# An antibody Fv against ribosomal protein eL14

The starting design was an antibody Fv modelled against eL14, a protein of the large ribosomal subunit. Its heavy chain sat on a largely basic helix and nearby loops, while its light chain covered the neighboring strands and the loop leading into that helix.

Target sequence: MVFRRFVEVGRVAYISFGPHAGKLVAIVDVIDQNRALVDGPCTRVRRQAMPFKCMQLTDFILKFPHSARQKYVRKAWEKADINTKWAATRWAKKIDARERKAKMTDFDRFKVMKAKKMVSFQMYVCI

Starting design: VH: QVQLVQSGAEVKKPGSSVKVSCKASGYTDDMYDVHWVRQAPGQGLEWMGWIDSYQDETQYNEKFKGRVTITADKSTSTAYMELSSLRSEDTAVYYCARDQDYEEYWGQGTTVTVSS VL: DIQMTQSPSSLSASVGDRVTITCKASQNILRYLAWYQQKPGKAPKSLISSATTLASGVPSRFSGSGSGTDFTLTISSLQPEDFATYFCQQWVIKPLTFGQGTKVEIK

Modelled complex:
């Protein structure tokens, strides 16, 4: 890889931490050296300031004018079909695999606990 | 171009509700986002809330604390704002506003008078 | 919520005067500031978007400047039709908030 991902208007980022962890957003603007204005109209993230440390940059860049209102971010996101393209990435597939495994384990633990006390109670501690 | 036409003036008693309509006419895109703003007599402008009917999303100013409900009917290109539990301080002109193709459009305003 | 404070609250001016209205945001709003003109009994009319961009059909005597927290609307040569109330508004984050307004009156 010769080039690195840059923070820029239109960059799609993955949220690593916080109430929106696991969702994608577009960078609408750079607030300062520590924060961006992000918007995820197609991923249920309302426009907000977000620290860069809470996000990881993707290879996807949307085309919309700087200072774009939400509707134009949505238009660009849908035109680029980001949700479909993201789901096809190796990065997203690795995340989905981890989440399916964890959810199935949690669901299985819940069903066993509901029926009787779970002998493998240690599994809850390891998740 | 888009023209926003609002419903007519209303006189209401305290404790009742009002529902103001905002119909878009002319050429419109398929994105039905509308802001509602009010202005009490001699006062400034106050944002009430917004709807994006494409995503069925609303956001409200917490000042109104659930008294405001904003809806839209895509088939008629009409947005609605309902304000319940009316008080005398809700007497104001109520405006709808919309962005389309980077142009901003405002309705003519609807005067709501709340009096005993 | 982001508070918007305008100065002055009102001013008196003569036709041809240079008029300056300021708007301060309680926190950084980048360039997400709009200016509106409102005449009595009328809806607000957009003058400036994104701090500096004239809306369609707005005369070039209107200009906006600033970014971050401090913004200015300037009318380079006041005309009779410019006597109105002017509002700034931030649109960086909901809830959208307006300045209290600046009334420009005939001297």
């Amino acid at each position: 890889m010769v080039f690195r991902r840059f923070v820029e208007v239109g960059r799609v980022a993955y949220i690593s931490f916080g109430p929106h962890a696991g969702k994608l957003v577009a960078i609408v603007d750079v607030i300062d050296q520590n924060r961006a204005l992000v918007d995820g109209p197609c991923t249920r993230v309302r426009r907000q300031a977000m620290p860069f440390k809470c996000m990881q940059l993707t290879d996807f860049i949307l085309k919309f004018p700087h200072s774009a209102r939400q509707k134009y971010v949505r238009k660009a996101w849908e035109k680029a079909d980001i949700n479909t393209k993201w789901a096809a990435t190796r990065w997203a597939k690795k995340i989905d695999a981890r989440e399916r495994k964890a959810k199935m384990t949690d669901f299985d633990r819940f069903k066993v606990m509901k029926a009787k006390k779970m002998v493998s109670f240690q599994m809850y501690v390891c998740i | 171009q888009v023209q926003l036409v609002q419903s007519g003036a209303e006189v209401k008693k305290p404790g009742s509700s009002v529902k103001v309509s905002c119909k878009a006419s002319g050429y419109t895109d398929d994105m039905y986002d509308v802001h509602w703003v009010r202005q009490a007599p001699g006062q400034g402008l106050e944002w009430m809330g917004w709807i994006d009917s494409y995503q069925d999303e609303t956001q409200y100013n917490e000042k109104f604390k659930g008294r405001v409900t904003i809806t839209a009917d895509k088939s008629t290109s009409t947005a609605y704002m309902e304000l319940s539990s009316l008080r005398s301080e809700d007497t104001a002109v109520y405006y709808c506003a919309r962005d389309q193709d980077y142009e901003e459009y405002w309705g003519q305003g609807t005067t709501v008078t709340v009096s005993s | 919520d982001i508070q918007m404070t305008q100065s002055p609250s009102s001013l008196s001016a003569s036709v041809g005067d240079r008029v300056t209205i300021t708007c301060k945001a309680s926190q950084n709003i980048l360039r997400y500031l709009a200016w509106y003109q409102q005449k009595p009994g009328k809806a607000p009319k957009s003058l400036i978007s994104s701090a500096t961009t004239l809306a369609s059909g707005v005369p070039s005597r209107f200009s906006g400047s600033g970014s971050g927290t401090d913004f200015t609307l300037t009318i380079s040569s006041l005309q009779p039709e410019d006597f109105a109330t002017y509002f700034c508004q931030q649109w960086v984050i909901k809830p959208l908030t307006f300045g209290q307004g600046t009334k420009v009156e005939i001297k």

All structures and binding outcomes described here were computed, and none was measured. Residues are numbered sequentially along each chain, without an antibody numbering scheme.

The heavy chain met the target's positive charges with acidic residues. Heavy Asp29 and Asp33 paired with target Lys71, heavy Asp52 with target Arg74, heavy Glu57 with target Arg46, and heavy Glu104 with target Arg69. Light Leu30, Arg31 and Tyr32 gathered around target Asp29, while light Val92 rested against target Leu37.

## Light CDR-L3 and CDR-L1

The first trial, light W91D, was predicted to diminish binding greatly. In CDR-L3, the tryptophan had lain against target Ser67 and Arg69, and with aspartate the complex could not be modelled reliably. An acid near an arginine can look attractive, but the broad ring probably supplied packing that a small carboxylate could not replace.

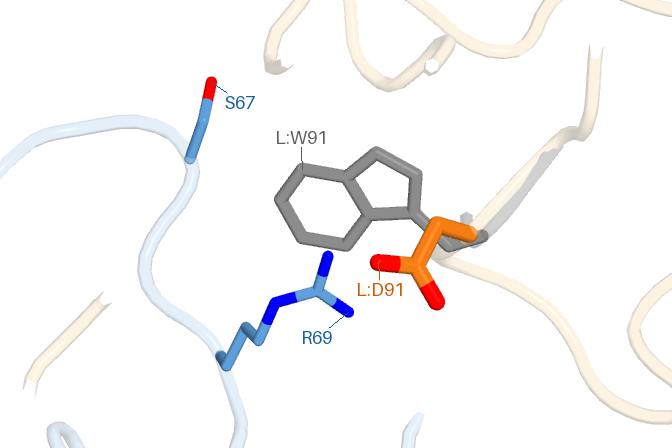
Light W91D is overlaid on the earlier pose near target Ser67 and Arg69, with the old side chain gray, the new one orange and target residues blue. Dashes in these pictures mark polar contacts in a single prediction; the text follows the consensus of the predictions, so the two can differ.

Light L30I, in CDR-L1, was predicted to improve binding and became the best design so far. Leucine had touched target Asp29 and Ile31; isoleucine kept both and reached Leu37 as well. Nearby, light Asn28 settled against target Ile31 and hydrogen-bonded to its backbone, while heavy-chain contacts with target Tyr72 were reshuffled. Branching closer to the backbone may have suited this hydrophobic patch of strand.

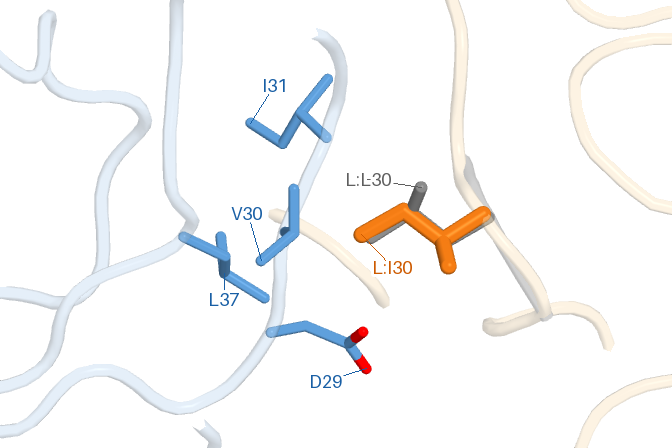
Light L30I is shown with target Asp29, Val30, Ile31 and Leu37.

On that new background, light Y32F was strongly disfavored by the calculation. Tyrosine had hydrogen-bonded to target Asp29 while nestling among Asp29, Leu37 and Ser67. Phenylalanine preserved the packing and added target Val28, but lacked the hydroxyl for the bond. Light Ile93 also lost contact with target Leu37 and Gln48. The ring alone was apparently insufficient.

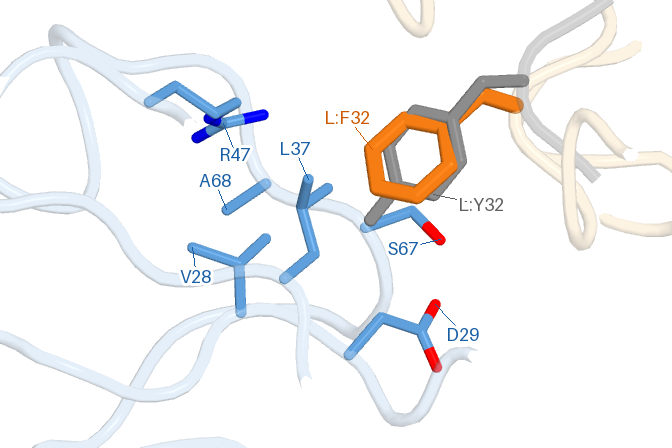
Light Y32F is shown among target Val28, Asp29, Leu37 and Ser67.

Light Y32R was expected to be a much weaker binder than the best design so far. Arginine could in principle have replaced tyrosine's hydrogen bond to target Asp29 with a salt bridge, but no dependable binding geometry emerged. A flexible, charged chain may have been a poor substitute for a flat ring beside target Leu37.

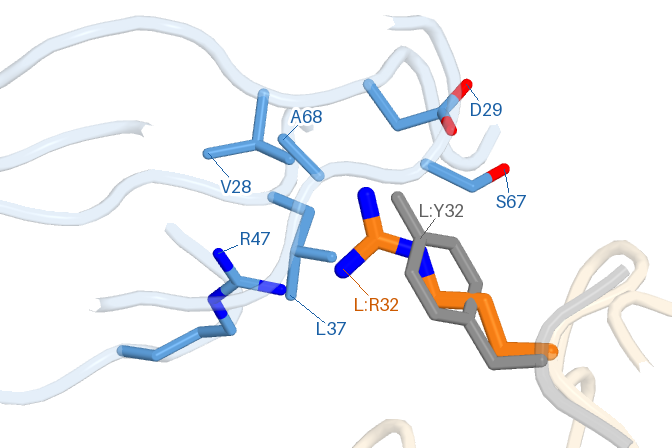
Light Y32R is overlaid on the earlier pose near target Asp29, Leu37, Arg47 and Ser67.

## Polar contacts in CDR-H2 and CDR-L1

Heavy D52Q was computed to be highly unfavorable. This CDR-H2 aspartate had formed a salt bridge with Arg74 on the target helix, and the glutamine variant could not be placed with confidence. The mutation both removed the charge and lengthened the side chain, so either change could have been responsible.

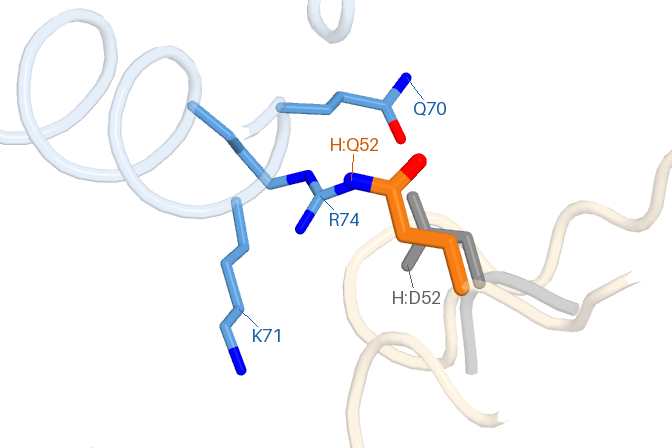
Heavy D52Q is overlaid on the earlier pose beside target Gln70, Lys71 and Arg74.

Back in CDR-L1, light Y32D was predicted to impair binding severely. Aspartate made a salt bridge with target Arg47 and a hydrogen bond with target Ser67, but gave up tyrosine's packing and its bond to target Asp29. Light Asn28 also lost its bond to the target backbone. The new polar contacts seemingly could not make up for these losses.

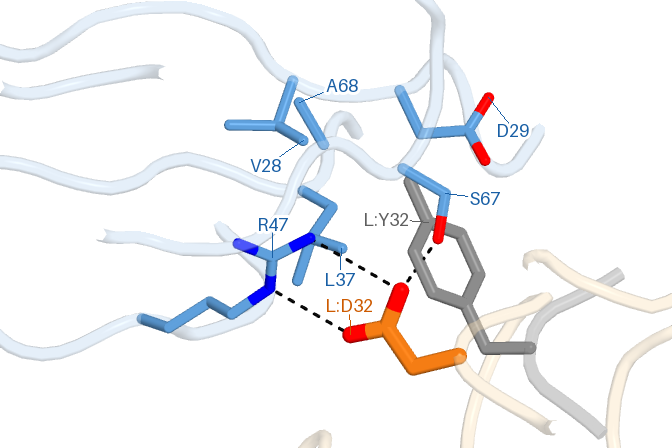
Light Y32D is shown with target Asp29, Leu37, Arg47 and Ser67.

## The heavy chain along the target helix

The calculation disfavored heavy Q100E, in CDR-H3. Glutamine had only grazed target Lys71 and Tyr72, and glutamate did the same, while heavy Met31 lost contact with target Tyr72. These small differences did not clearly explain the result.

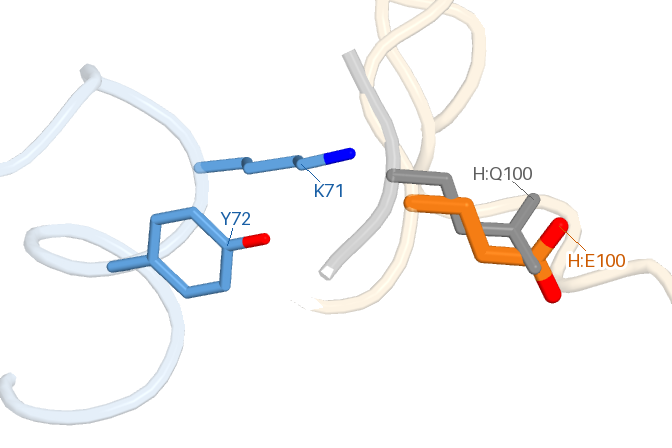
Heavy Q100E is shown beside target Lys71 and Tyr72.

Heavy R98L was predicted to leave binding about the same and was not kept. At the base of CDR-H3, arginine had held a positive charge near target Lys71, whereas leucine made no lasting target contact. Among other shifts, heavy Asp29 gained salt bridges with target Lys71 and Lys75. Relieving an apparent repulsion thus brought no clear computed benefit.

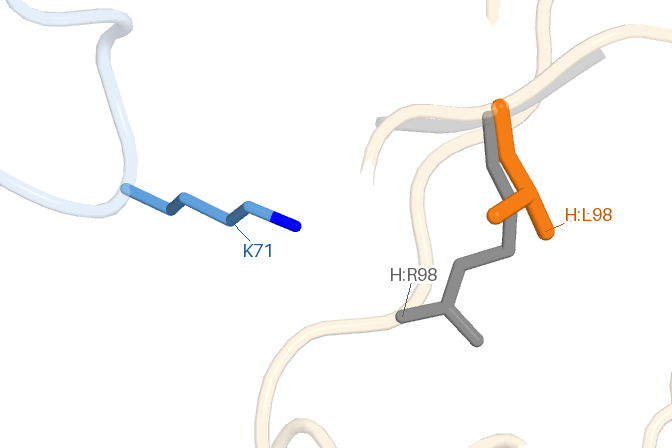
Heavy R98L is shown near target Lys71.

A large loss of binding was predicted for heavy W50L. The CDR-H2 tryptophan had pressed against target Gln70, and with leucine the antibody's placement became uncertain. The smaller side chain probably could not cover the start of the helix as the indole had.

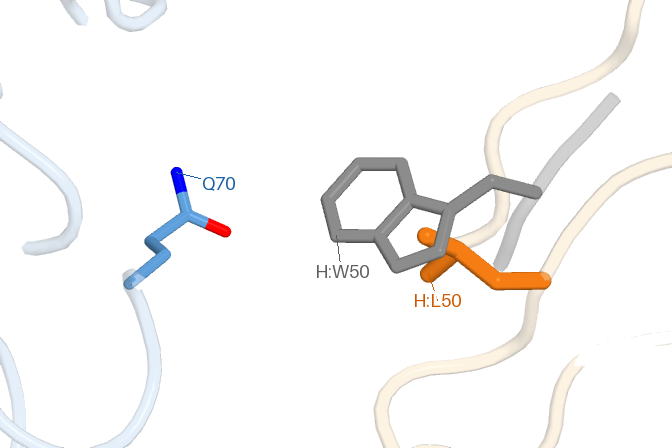
Heavy W50L is overlaid on the earlier pose next to target Gln70.

Heavy Q100D was computed to be strongly unfavorable. Where glutamine had made only glancing contact, aspartate formed a salt bridge with target Lys71, but heavy Met31 lost its packing against target Lys71, Tyr72 and Lys75. Both acids tried here were disfavored, perhaps because extra negative charge between heavy Asp99 and Asp101 disturbed an already acidic loop.

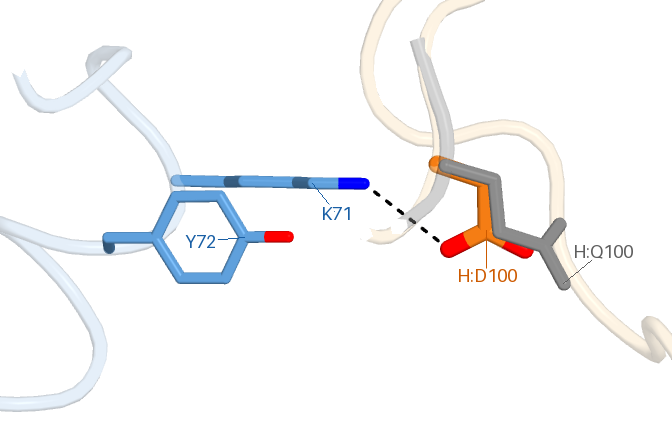
Heavy Q100D is shown with target Lys71 and Tyr72.

## CDR-H2 and the light-chain loops

Heavy E57D was predicted to boost binding, and it joined light L30I in the best design so far. Both glutamate and aspartate at this CDR-H2 position formed a salt bridge with target Arg46; elsewhere, heavy Met31 lost contact with target Tyr72. The contacts left the gain unexplained, although a shorter side chain may sacrifice less freedom in making the same bridge.

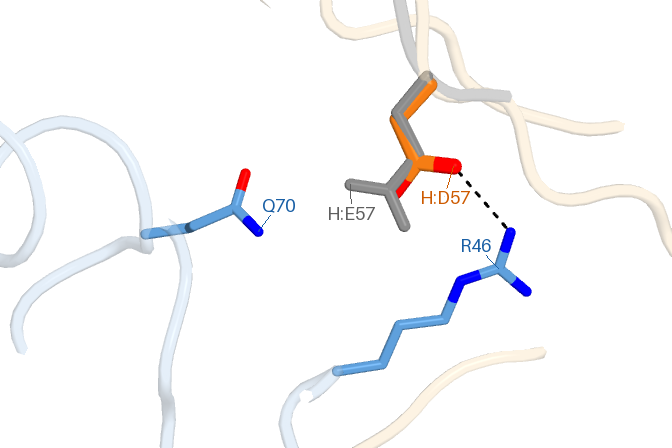
Heavy E57D is shown beside target Arg46 and Gln70.

Against this double mutant, light Y32S was expected to be a far weaker binder. No trustworthy model of the complex was obtained. Serine retained a hydroxyl, but was probably too short to reach target Asp29 as tyrosine had, and it offered no ring to target Leu37 and Ser67. Together, the substitutions at this position suggested that ring and hydroxyl were both needed.

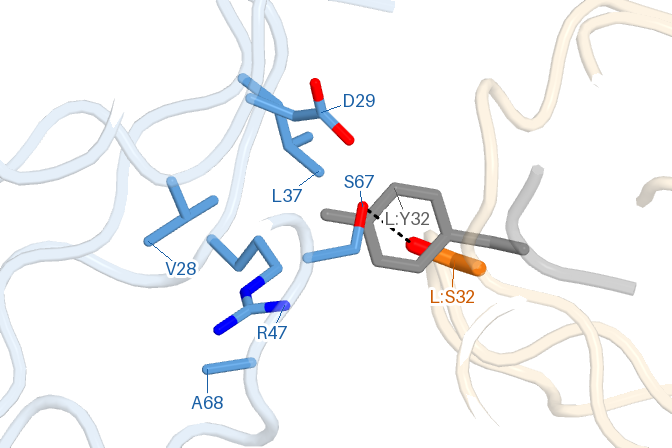
Light Y32S is overlaid on the earlier pose among target Asp29, Leu37 and Ser67.

Heavy Y54F was computed to be roughly neutral, so tyrosine stayed. Phenylalanine lost the hydrogen bond to target Glu78 but still leaned on target Arg74. Unlike that of light Tyr32, this CDR-H2 hydroxyl appeared dispensable, so the same substitution had very different effects at two sites.

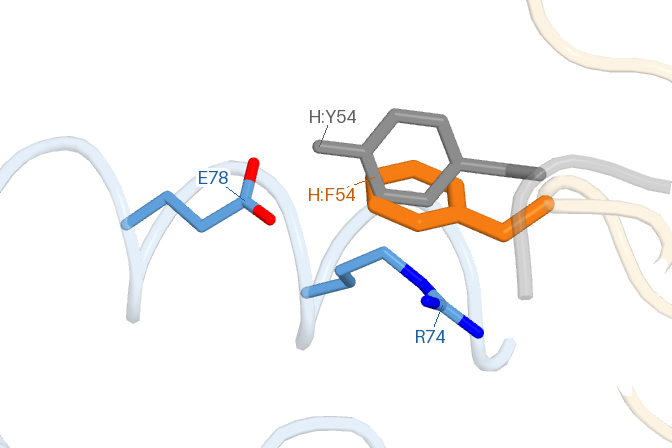
Heavy Y54F is shown with target Arg74 and Glu78.

Light S50P, in CDR-L2, was favored by the calculation and carried forward. Serine had scarcely reached target Ser67, whereas proline sat against it. Across the interface, heavy Asp33 gained packing with target Lys71. The proline ring may have filled a small gap or stiffened its own loop.

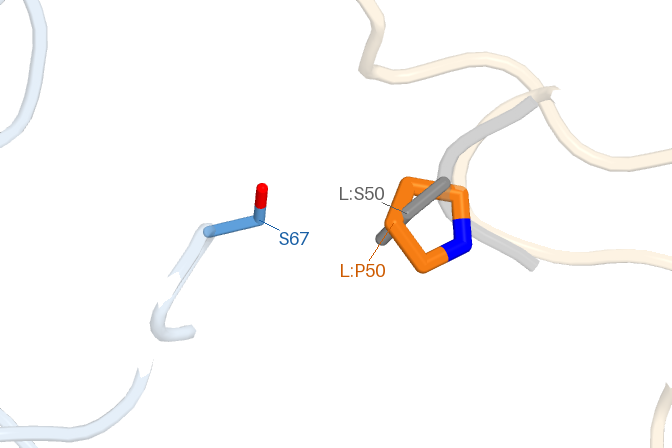
Light S50P is shown next to target Ser67.

Made on the resulting triple mutant, light R31N was predicted to diminish binding. The CDR-L1 arginine had formed a salt bridge with target Asp29, hydrogen-bonded to target His66 and Ser67, and lain along His66. Asparagine kept only the bond to Ser67, and light Ile93 lost touch with target Gln48. Arginine's length and charge probably let it engage the target's strand and loop at once.

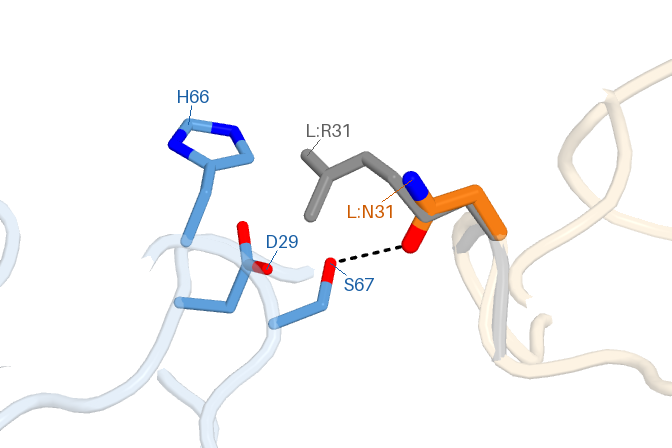
Light R31N is shown with target Asp29, His66 and Ser67.

Light R31M was predicted to impair binding greatly. Methionine kept none of arginine's polar contacts and merely brushed target Ser67, while light Ile93 lost contact with target Leu37 and Gln48. Since asparagine had cost less, hydrogen bonding and charge seemed to matter more here than length alone.

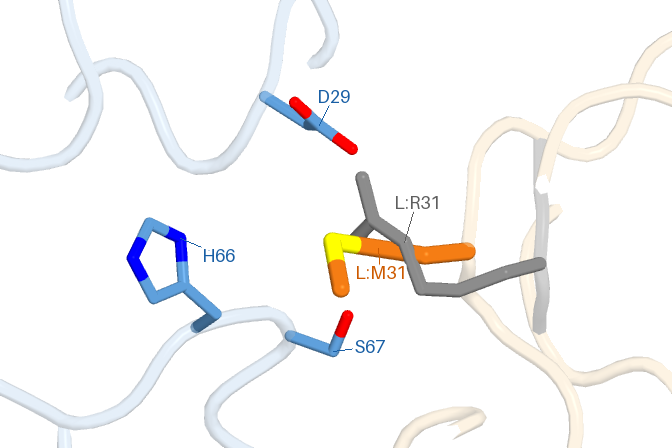
Light R31M is shown near target Asp29, His66 and Ser67.

## The whole interface

The best design overall combined light L30I + light S50P + heavy E57D. It was expected to be a much stronger binder than the starting design, and its interface was modelled with confidence.

Final design: VH: QVQLVQSGAEVKKPGSSVKVSCKASGYTDDMYDVHWVRQAPGQGLEWMGWIDSYQDDTQYNEKFKGRVTITADKSTSTAYMELSSLRSEDTAVYYCARDQDYEEYWGQGTTVTVSS VL: DIQMTQSPSSLSASVGDRVTITCKASQNIIRYLAWYQQKPGKAPKSLISPATTLASGVPSRFSGSGSGTDFTLTISSLQPEDFATYFCQQWVIKPLTFGQGTKVEIK

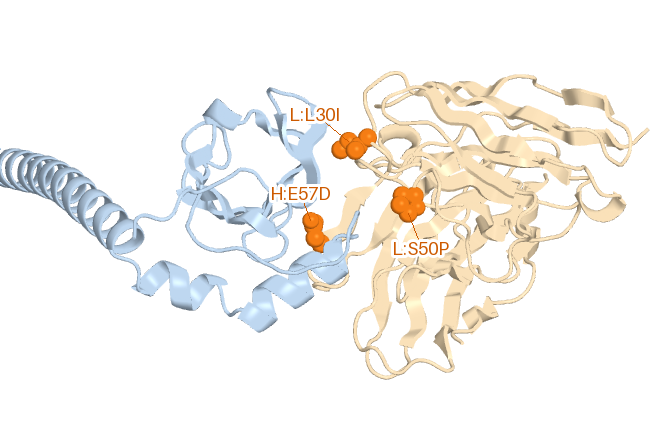
The final complex is shown with the target pale blue, the binder pale orange and side chains that differ from the start as orange spheres.

On the light chain, the predictions favored Arg31 and Tyr32 as partners for target Asp29 and the loop around target Ser67, with the large ring of light Trp91 against target Ser67 and Arg69. They also favored compact nonpolar packing, from isoleucine at light position 30 and proline at light position 50.

On the heavy chain, they favored tryptophan at position 50 against target Gln70 and a short acid at position 57 facing target Arg46. Heavy Asp52 was preferred to glutamine, although its salt bridge was not among the final model's contacts. Either tyrosine or phenylalanine served at heavy position 54. Heavy Asp99, Tyr102 and Glu104 held the target's stretch from Pro65 to Tyr72, but were never varied.

The predictions argued against shrinking either of these tryptophans, replacing light Arg31 or Tyr32, or adding an acid at heavy position 100. Although the site was rich in positive charge, they favored modest adjustments of shape over additional negative charge, even when that charge formed a new salt bridge.